# Shaping a nanobody against a Vibrio DUF3630 protein

The target is a DUF3630 family protein from Vibrio, possibly a single domain of it. The site of interest is mostly helical and mixes charged, polar and hydrophobic side chains.

Target sequence: MTSPCIVTMDLHRYLAEQERLDSVLDALDSITKEVTEDLLHYNEVRIGSQRWAFDDVLSVAFETEEFCDICKALAQSTTEPERFLAQRTRYQYMIEAAAEALASTLAERIFHLRKHGGYYHD

Starting nanobody (VHH), 118 residues: QLQLVESGGGLVQAGGSLRLSCTASGSSLGGGWFRQGPGKEREFVASITGSGGRTYYADSVKGRFTISRDNAKNTLYLQMNSLKSEDTAVYYCAALTMSSDLRLTYHWGKGTRVTVSS

Folding the sequences together gives this model.
């Protein structure tokens, strides 16, 4: 009697914790998608007194040598339409990846703010 | 740091197919494939965003290659069909991560060789 109950309690606690973790991850993914779309559409994202916009996406992208190389290649390909289009594709990827990267980091801050009732002072 | 391990390369005849895999030691925010042929600079092949919502391809591989990801396995795939001799290269996996201080880091695998014979 008590032994089966103890095993059942341990399994129930494990399953409940997994469900809680999945719920948090789903919320973070949803917030990440919302913020990514806002940043890519030139909307401001506000977190307490902090504001984030597309210029921050560019700042993040410029932290990589790859993005710097893309920008240099774009400048060097002004007379070659096919090369320009190829570099534009790399640019688009880096911008969207940088936006998703920034959004993922901000999502944790937004999730915590929403969990504690938001950031508000009378 | 993130470790990336490519696999699936090898020798294949023109017109054949290969599937490359790239397994990461942890989560990433997006990834892609680059290649470097003999005596050439590394060039972009394909990429996919972290969410998997958008894919990008070099014009030379559009319609022949398909990038995908399995986030549960931290794995990127590159399905290569209708292979040509000009696809011969070392294929490198790349992935992006961001630290809590908002530094974006690009990680590279060691590469897997693909040789397409006529």
């Amino acid at each position: 009697m008590t032994s089966p109950c103890i095993v059942t309690m341990d399994l129930h606690r494990y399953l409940a914790e997994q469900e809680r973790l999945d719920s948090v991850l789903d919320a973070l993914d949803s917030i990440t998608k919302e913020v990514t779309e806002d940043l890519l559409h030139y909307n401001e994202v506000r977190i307490g007194s902090q504001r984030w916009a597309f210029d921050d996406v560019l700042s993040v992208a410029f932290e990589t040598e790859e993005f710097c190389d893309i920008c240099k290649a774009l400048a060097q390909s002004t007379t070659e339409p096919e090369r320009f289009l190829a570099q534009r594709t790399r640019y688009q990827y880096m911008i969207e990846a940088a936006a998703e990267a920034l959004a993922s980091t901000l999502a944790e801050r937004i999730f915590h703010l929403r969990k504690h009732g938001g950031y508000y002072h009378d | 740091q993130l470790q990336l391990v490519e696999s699936g390369g090898g020798l294949v005849q023109a017109g054949g197919s290969l599937r490359l895999s790239c397994t990461a030691s942890g989560s990433s925010l997006g990834g892609g494939w680059f290649r470097q042929g003999p005596g050439k600079e590394r060039e972009f092949v394909a990429s996919i965003t972290g969410s998997g919502g958008r894919t990008y391809y070099a014009d030379s591989v559009k319609g022949r290659f398909t990038i995908s990801r399995d986030n549960a396995k931290n794995t990127l795939y590159l399905q290569m069909n209708s292979l040509k001799s000009e696809d011969t290269a070392v294929y490198y996996c790349a992935a992006l991560t961001m630290s809590s201080d908002l530094r974006l880091t690009y990680h590279w695998g060691k590469g897997t060789r693909v040789t397409v014979s006529s």

All structures here are models, so every effect on binding is a prediction, not a measurement. Numbering runs sequentially along each chain, without an antibody scheme. Each trial makes its swaps in the baseline, the best binder so far.

## 1. G30F

The starting binder has no reliable pose, so Gly30 has no known partners. What does phenylalanine do here?

Result: Predicted binding is weaker. The pose stays uncertain, leaving no contacts to explain why.

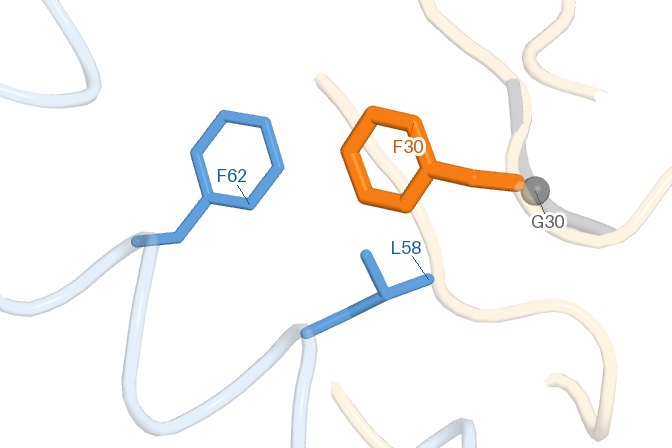
G30F near target Leu58 and Phe62, with the old binder overlaid on the new pose (old side chain gray, new orange, target residues blue). The close-ups each come from a single predicted structure, whose polar contacts are dashed; the description keeps to bonds found in a majority of the models.

## 2. S51N

Binder Ser51 also lacks defined contacts. How does a somewhat larger polar residue fare?

Result: Asparagine is disfavored by the calculation. With the binder still unplaced, the cause is unclear.

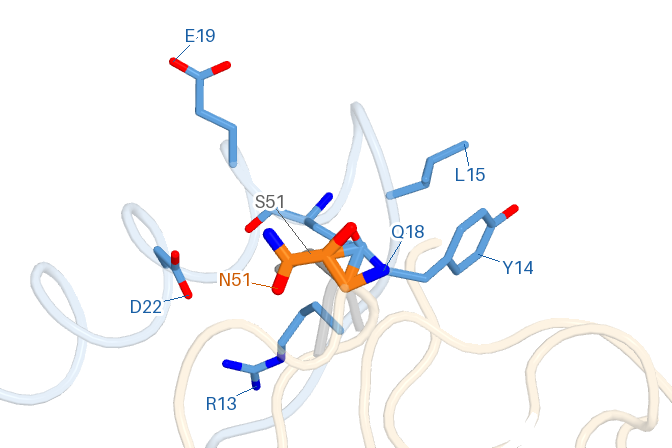
S51N near target Tyr14, Gln18 and Glu19, with the old binder overlaid on the new pose.

## 3. Y56H + S100L

Neither Tyr56 nor Ser100 of the binder has established partners. What if they become histidine and leucine?

Result: Predicted binding is reduced. No dependable pose emerges, and the two effects cannot be separated.

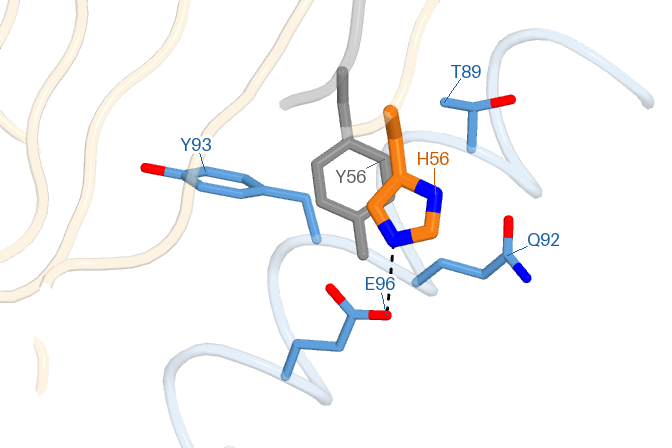
Y56H with target Thr89, Gln92, Tyr93 and Glu96.

## 4. S51Y

Binder Ser51 remains without defined contacts. What happens with tyrosine, which carries its hydroxyl on a ring?

Result: Predicted binding is improved, and S51Y enters the baseline. The binder now has a credible pose, with Tyr51 against target Asp29, Thr32, Glu100 and Ser104 and a backbone hydrogen bond to that glutamate. The broad ring probably steadies the complex by spanning two helical stretches.

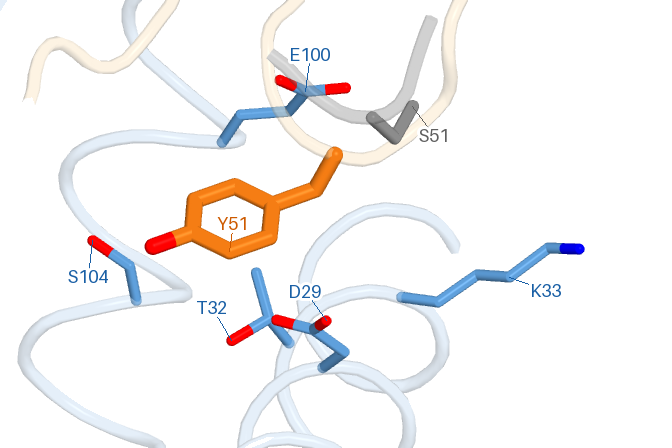
S51Y with target Asp29, Thr32, Lys33, Glu100 and Ser104.

## 5. L102W

Binder Leu102 nestles against the target's Trp52, Leu102 and Thr105. Does a bigger hydrophobic residue suit this patch?

Result: Predicted binding is much weaker, and the pose becomes unreliable. Tryptophan may be too bulky for a space that fits leucine.

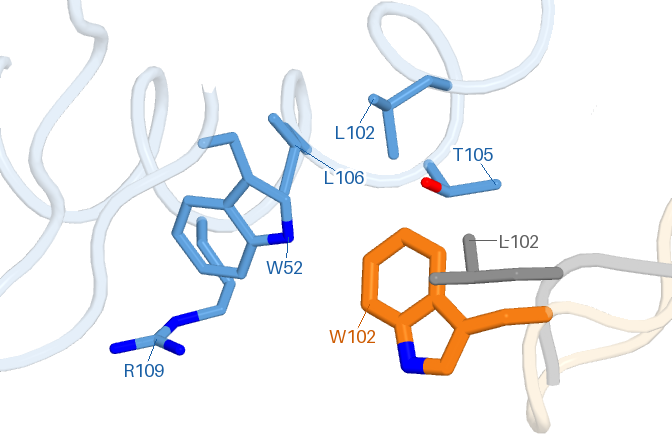
L102W with target Trp52, Leu102 and Thr105.

## 6. Y51K

Binder Tyr51 touches target Asp29, Thr32, Glu100 and Ser104, two of them acidic. How does a positive lysine compare?

Result: The calculation strongly disfavors it, and the binder loses its defined placement. Complementary charge apparently cannot replace the ring's packing surface.

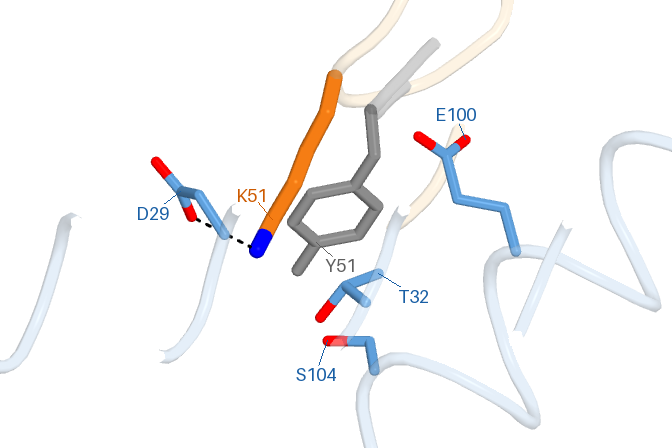
Y51K with target Asp29, Thr32, Glu100 and Ser104.

## 7. G30W + I48W

Binder Gly30 and Ile48 only graze target Tyr93. What comes of putting tryptophan at both?

Result: The pair is predicted to be very harmful. No trustworthy pose remains; crowding is plausible, though either swap could be responsible.

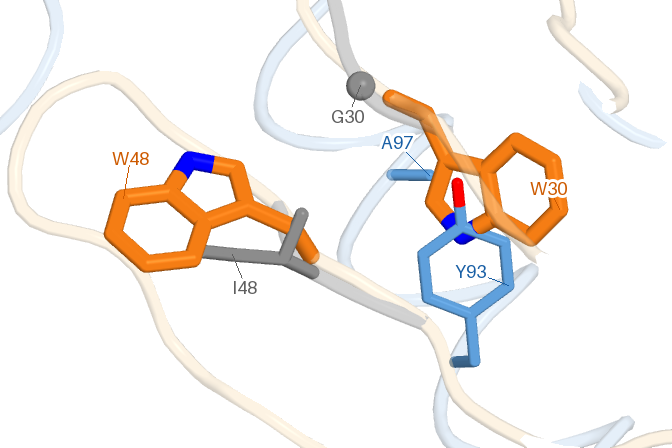
G30W + I48W overlaid on the earlier pose, with target Tyr93 and Ala97.

## 8. G52R + S99H

Binder Gly52 makes a backbone hydrogen bond to target Glu100, while binder Ser99 brushes target Thr105. What do arginine and histidine bring?

Result: Predicted binding is much stronger, and both swaps join the baseline. Arg52 keeps the backbone bond and forms salt bridges with target Glu37 and Glu96, also lying against the latter. His99 has no lasting contact, and binder Thr49 loses its hydrogen bond to target Glu100. Reaching the acidic patch may explain the gain, but neither swap is tested alone.

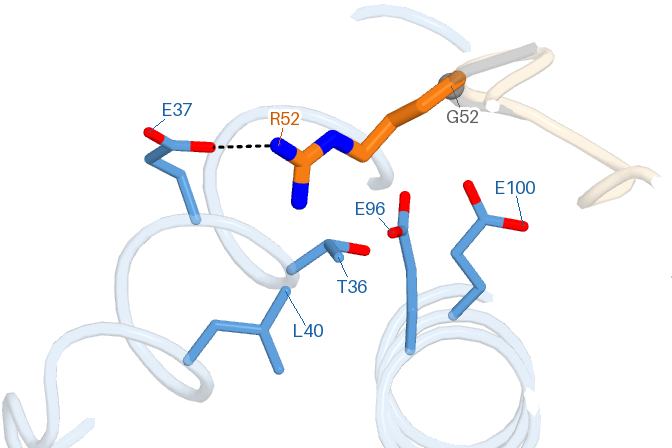
G52R with target Glu37, Glu96 and Glu100.

## 9. L102R

Binder Leu102 still rests on target Trp52, Leu102 and Thr105. What does arginine do in its place?

Result: Predicted binding is sharply reduced, although binder Thr49 regains its bond to target Glu100. The leucine's packing is gone and the new charge sits near target Arg109, so repulsion likely compounds the loss.

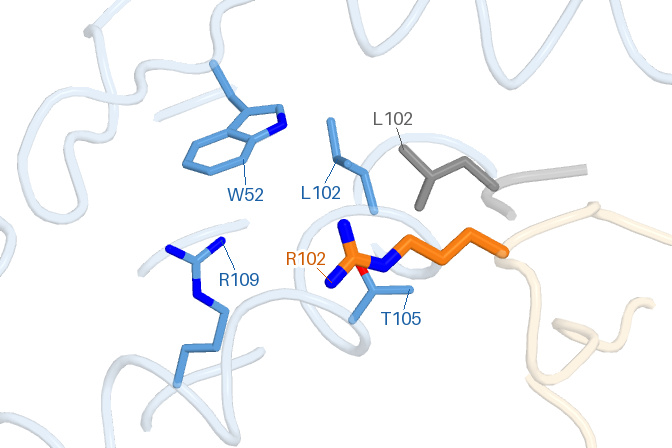
L102R with target Trp52, Leu102, Thr105 and Arg109.

## 10. I48V + Y56K

Binder Ile48 skims target Tyr93. Binder Tyr56 lies against target Thr89, Gln92 and Tyr93 and hydrogen-bonds to Glu96. How do valine and lysine serve?

Result: Together they are heavily disfavored by the calculation, and the pose is no longer dependable. Losing the well-connected ring is a likely cause, but the valine may contribute.

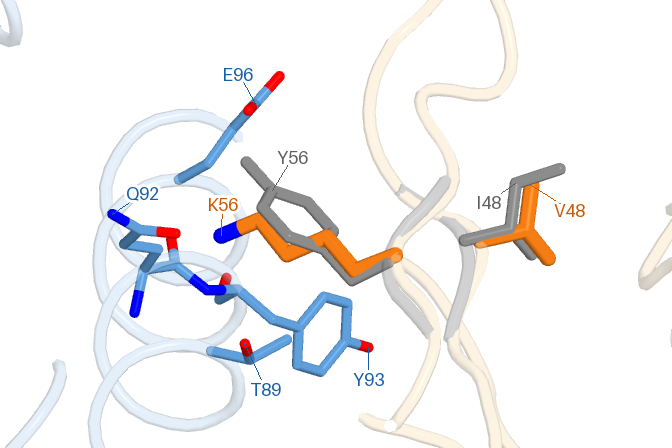
I48V + Y56K overlaid on the earlier pose, with target Thr89, Gln92, Tyr93 and Glu96.

## 11. T105S

Binder Thr105 makes only glancing contact with target Thr64. Does removing its methyl group matter?

Result: Predicted binding is weaker. Serine keeps the light contact, while binder Arg54 loses a salt bridge to target Glu96. The local contacts do not explain the decline.

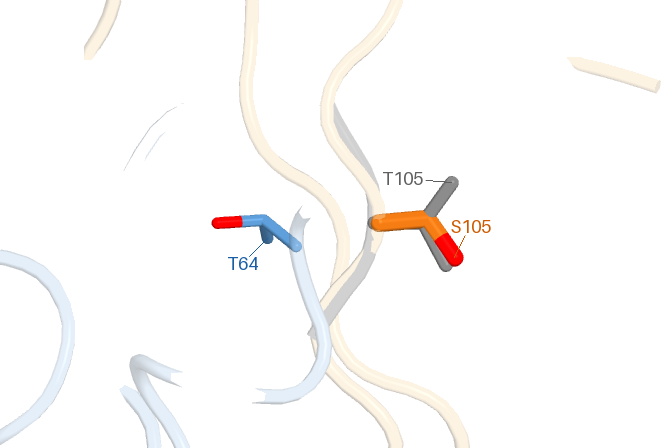
T105S with target Thr64.

## 12. R52T

Binder Arg52 forms salt bridges with target Glu37 and Glu96 and a backbone bond to Glu100. What follows if it becomes a small, neutral threonine?

Result: Predicted binding is essentially unchanged, and the baseline keeps arginine. Thr52 retains the backbone bond and hydrogen-bonds to target Glu96 and Glu100. Binder Arg54 gains a salt bridge to target Glu37, and binder Met98 meets target Thr105. These contacts seem to compensate, so position 52 need not be charged.

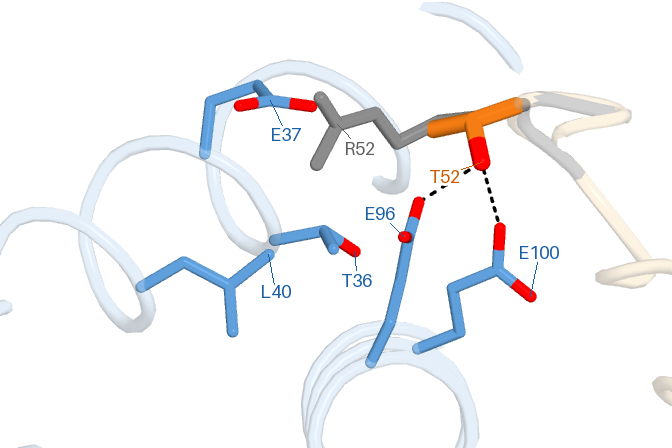
R52T with target Glu37, Glu96 and Glu100.

## 13. I48L

Binder Ile48 hardly reaches target Tyr93. What is the effect of its isomer, leucine?

Result: The swap is predicted to be very harmful. Leucine touches just as lightly, while binder Tyr51 and Arg52 gain packing with target Asp29 and Leu40, respectively. The contacts offer no explanation; perhaps isoleucine's branching supports the nanobody's own fold.

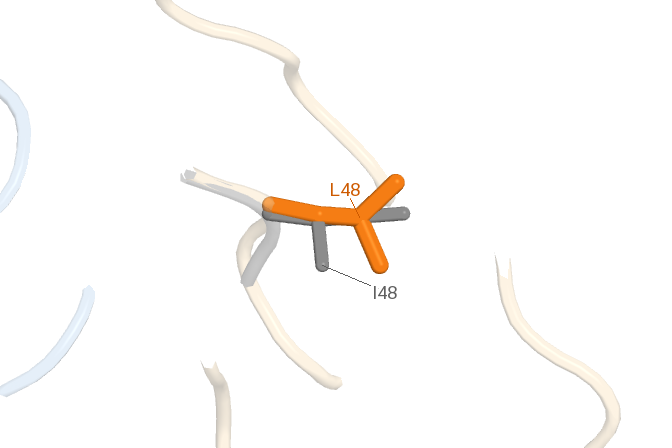
I48L, with no target residue near enough to draw.

## 14. Y51L

Binder Tyr51 now lies against target Thr32, Glu100 and Ser104, with a backbone bond to the glutamate. Can leucine do this job?

Result: Predicted binding is reduced. Leu51 keeps that bond and touches target Thr32, Lys33 and Glu100, but not Ser104; binder Thr49 regains its bond to target Glu100. Leucine appears to replace only part of the ring's surface.

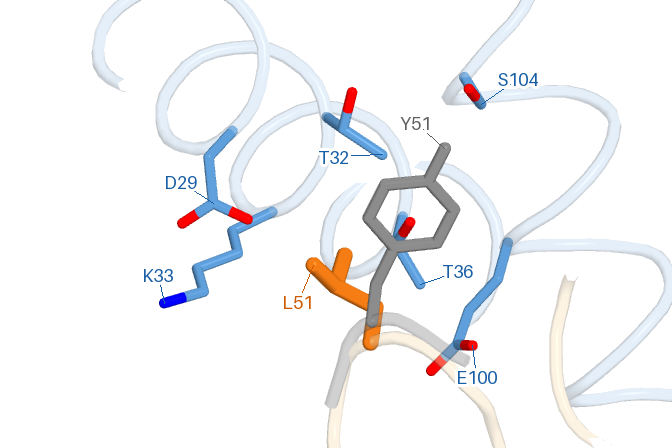
Y51L with target Thr32, Lys33, Glu100 and Ser104.

## 15. G50K

Binder Gly50 makes a backbone hydrogen bond to target Glu100. What does adding a lysine side chain do?

Result: The calculation favors it, and G50K joins the baseline. Lys50 shows only the same backbone bond, and binder Arg54 loses its salt bridge to target Glu96. The contacts do not account for the gain, though longer-range attraction to the acidic surface might.

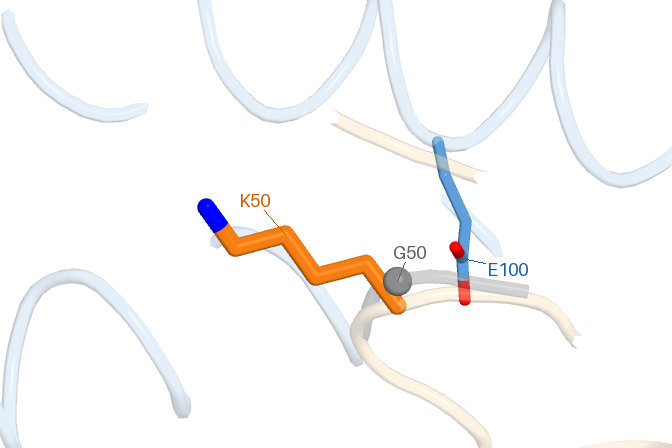
G50K with target Glu100.

## 16. T49Y

Binder Thr49 sits against target Tyr93 and Glu96, hydrogen-bonding to the latter. How does tyrosine fare here?

Result: Predicted binding is far weaker, with no settled pose. The ring probably overfills the space and displaces the hydroxyl.

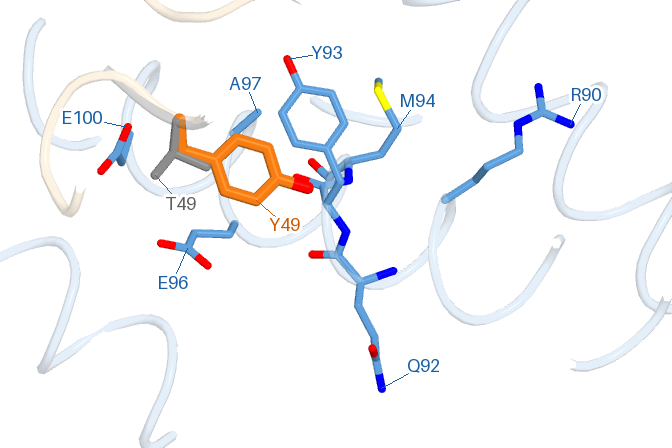
T49Y overlaid on the earlier pose, with target Tyr93, Glu96, Ala97 and Glu100.

## 17. L104V

Binder Leu104 contacts target Val60, Thr64 and Ala98. What changes with the shorter valine?

Result: Predicted binding is greatly reduced, and the placement turns uncertain. Valine may lack the reach to fill this patch.

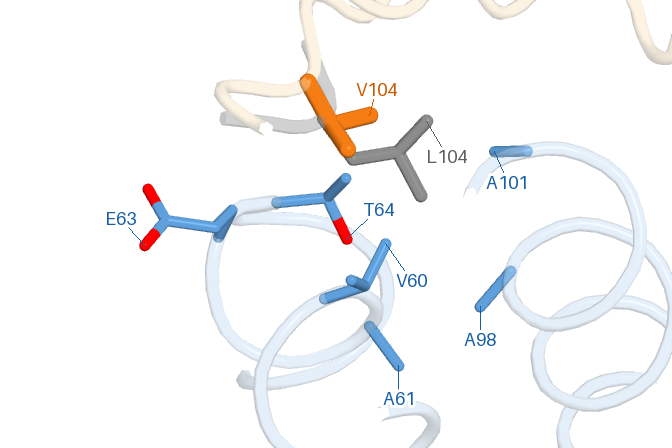
L104V with target Val60, Thr64 and Ala98.

## What the target wants

The best design carries G50K + S51Y + G52R + S99H. Its predicted binding is far stronger than the starting nanobody's, and its interface is modeled with confidence.

Final sequence: QLQLVESGGGLVQAGGSLRLSCTASGSSLGGGWFRQGPGKEREFVASITKYRGRTYYADSVKGRFTISRDNAKNTLYLQMNSLKSEDTAVYYCAALTMHSDLRLTYHWGKGTRVTVSS

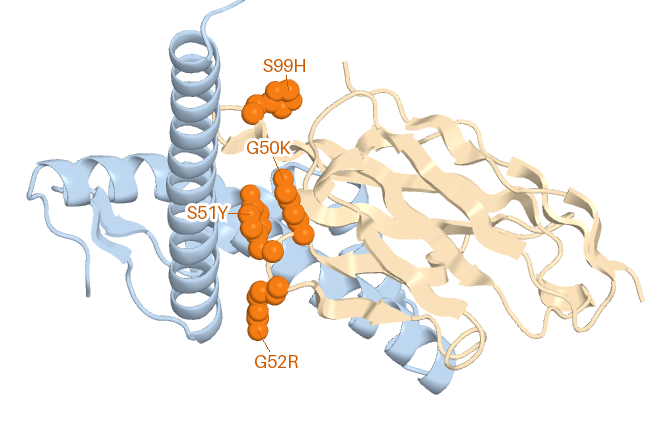
The final complex, with the target pale blue, the binder pale orange and the changed side chains as orange spheres.

Around the target's Glu37, Glu96 and Glu100, the predictions favor a binder loop that combines packing with polar contacts. Binder positions 50 to 52 all make backbone hydrogen bonds to target Glu100. Lysine is preferred to glycine at 50, tyrosine is the best residue tried at 51, and arginine or threonine serves at 52. Beside target Tyr93, the models favor keeping the binder's compact Thr49 and probably its aromatic Tyr56. The contribution of binder His99 remains unresolved.

On the more hydrophobic surface around target Trp52 and Val60, the predictions favor leucines at binder positions 102 and 104. They argue against extra bulk or positive charge at 102, a shorter side chain at 104, lysine at 51 and a large ring at 49. They also favor retaining binder Gly30, Ile48 and Thr105, because a residue that scarcely meets the target can still be costly to change.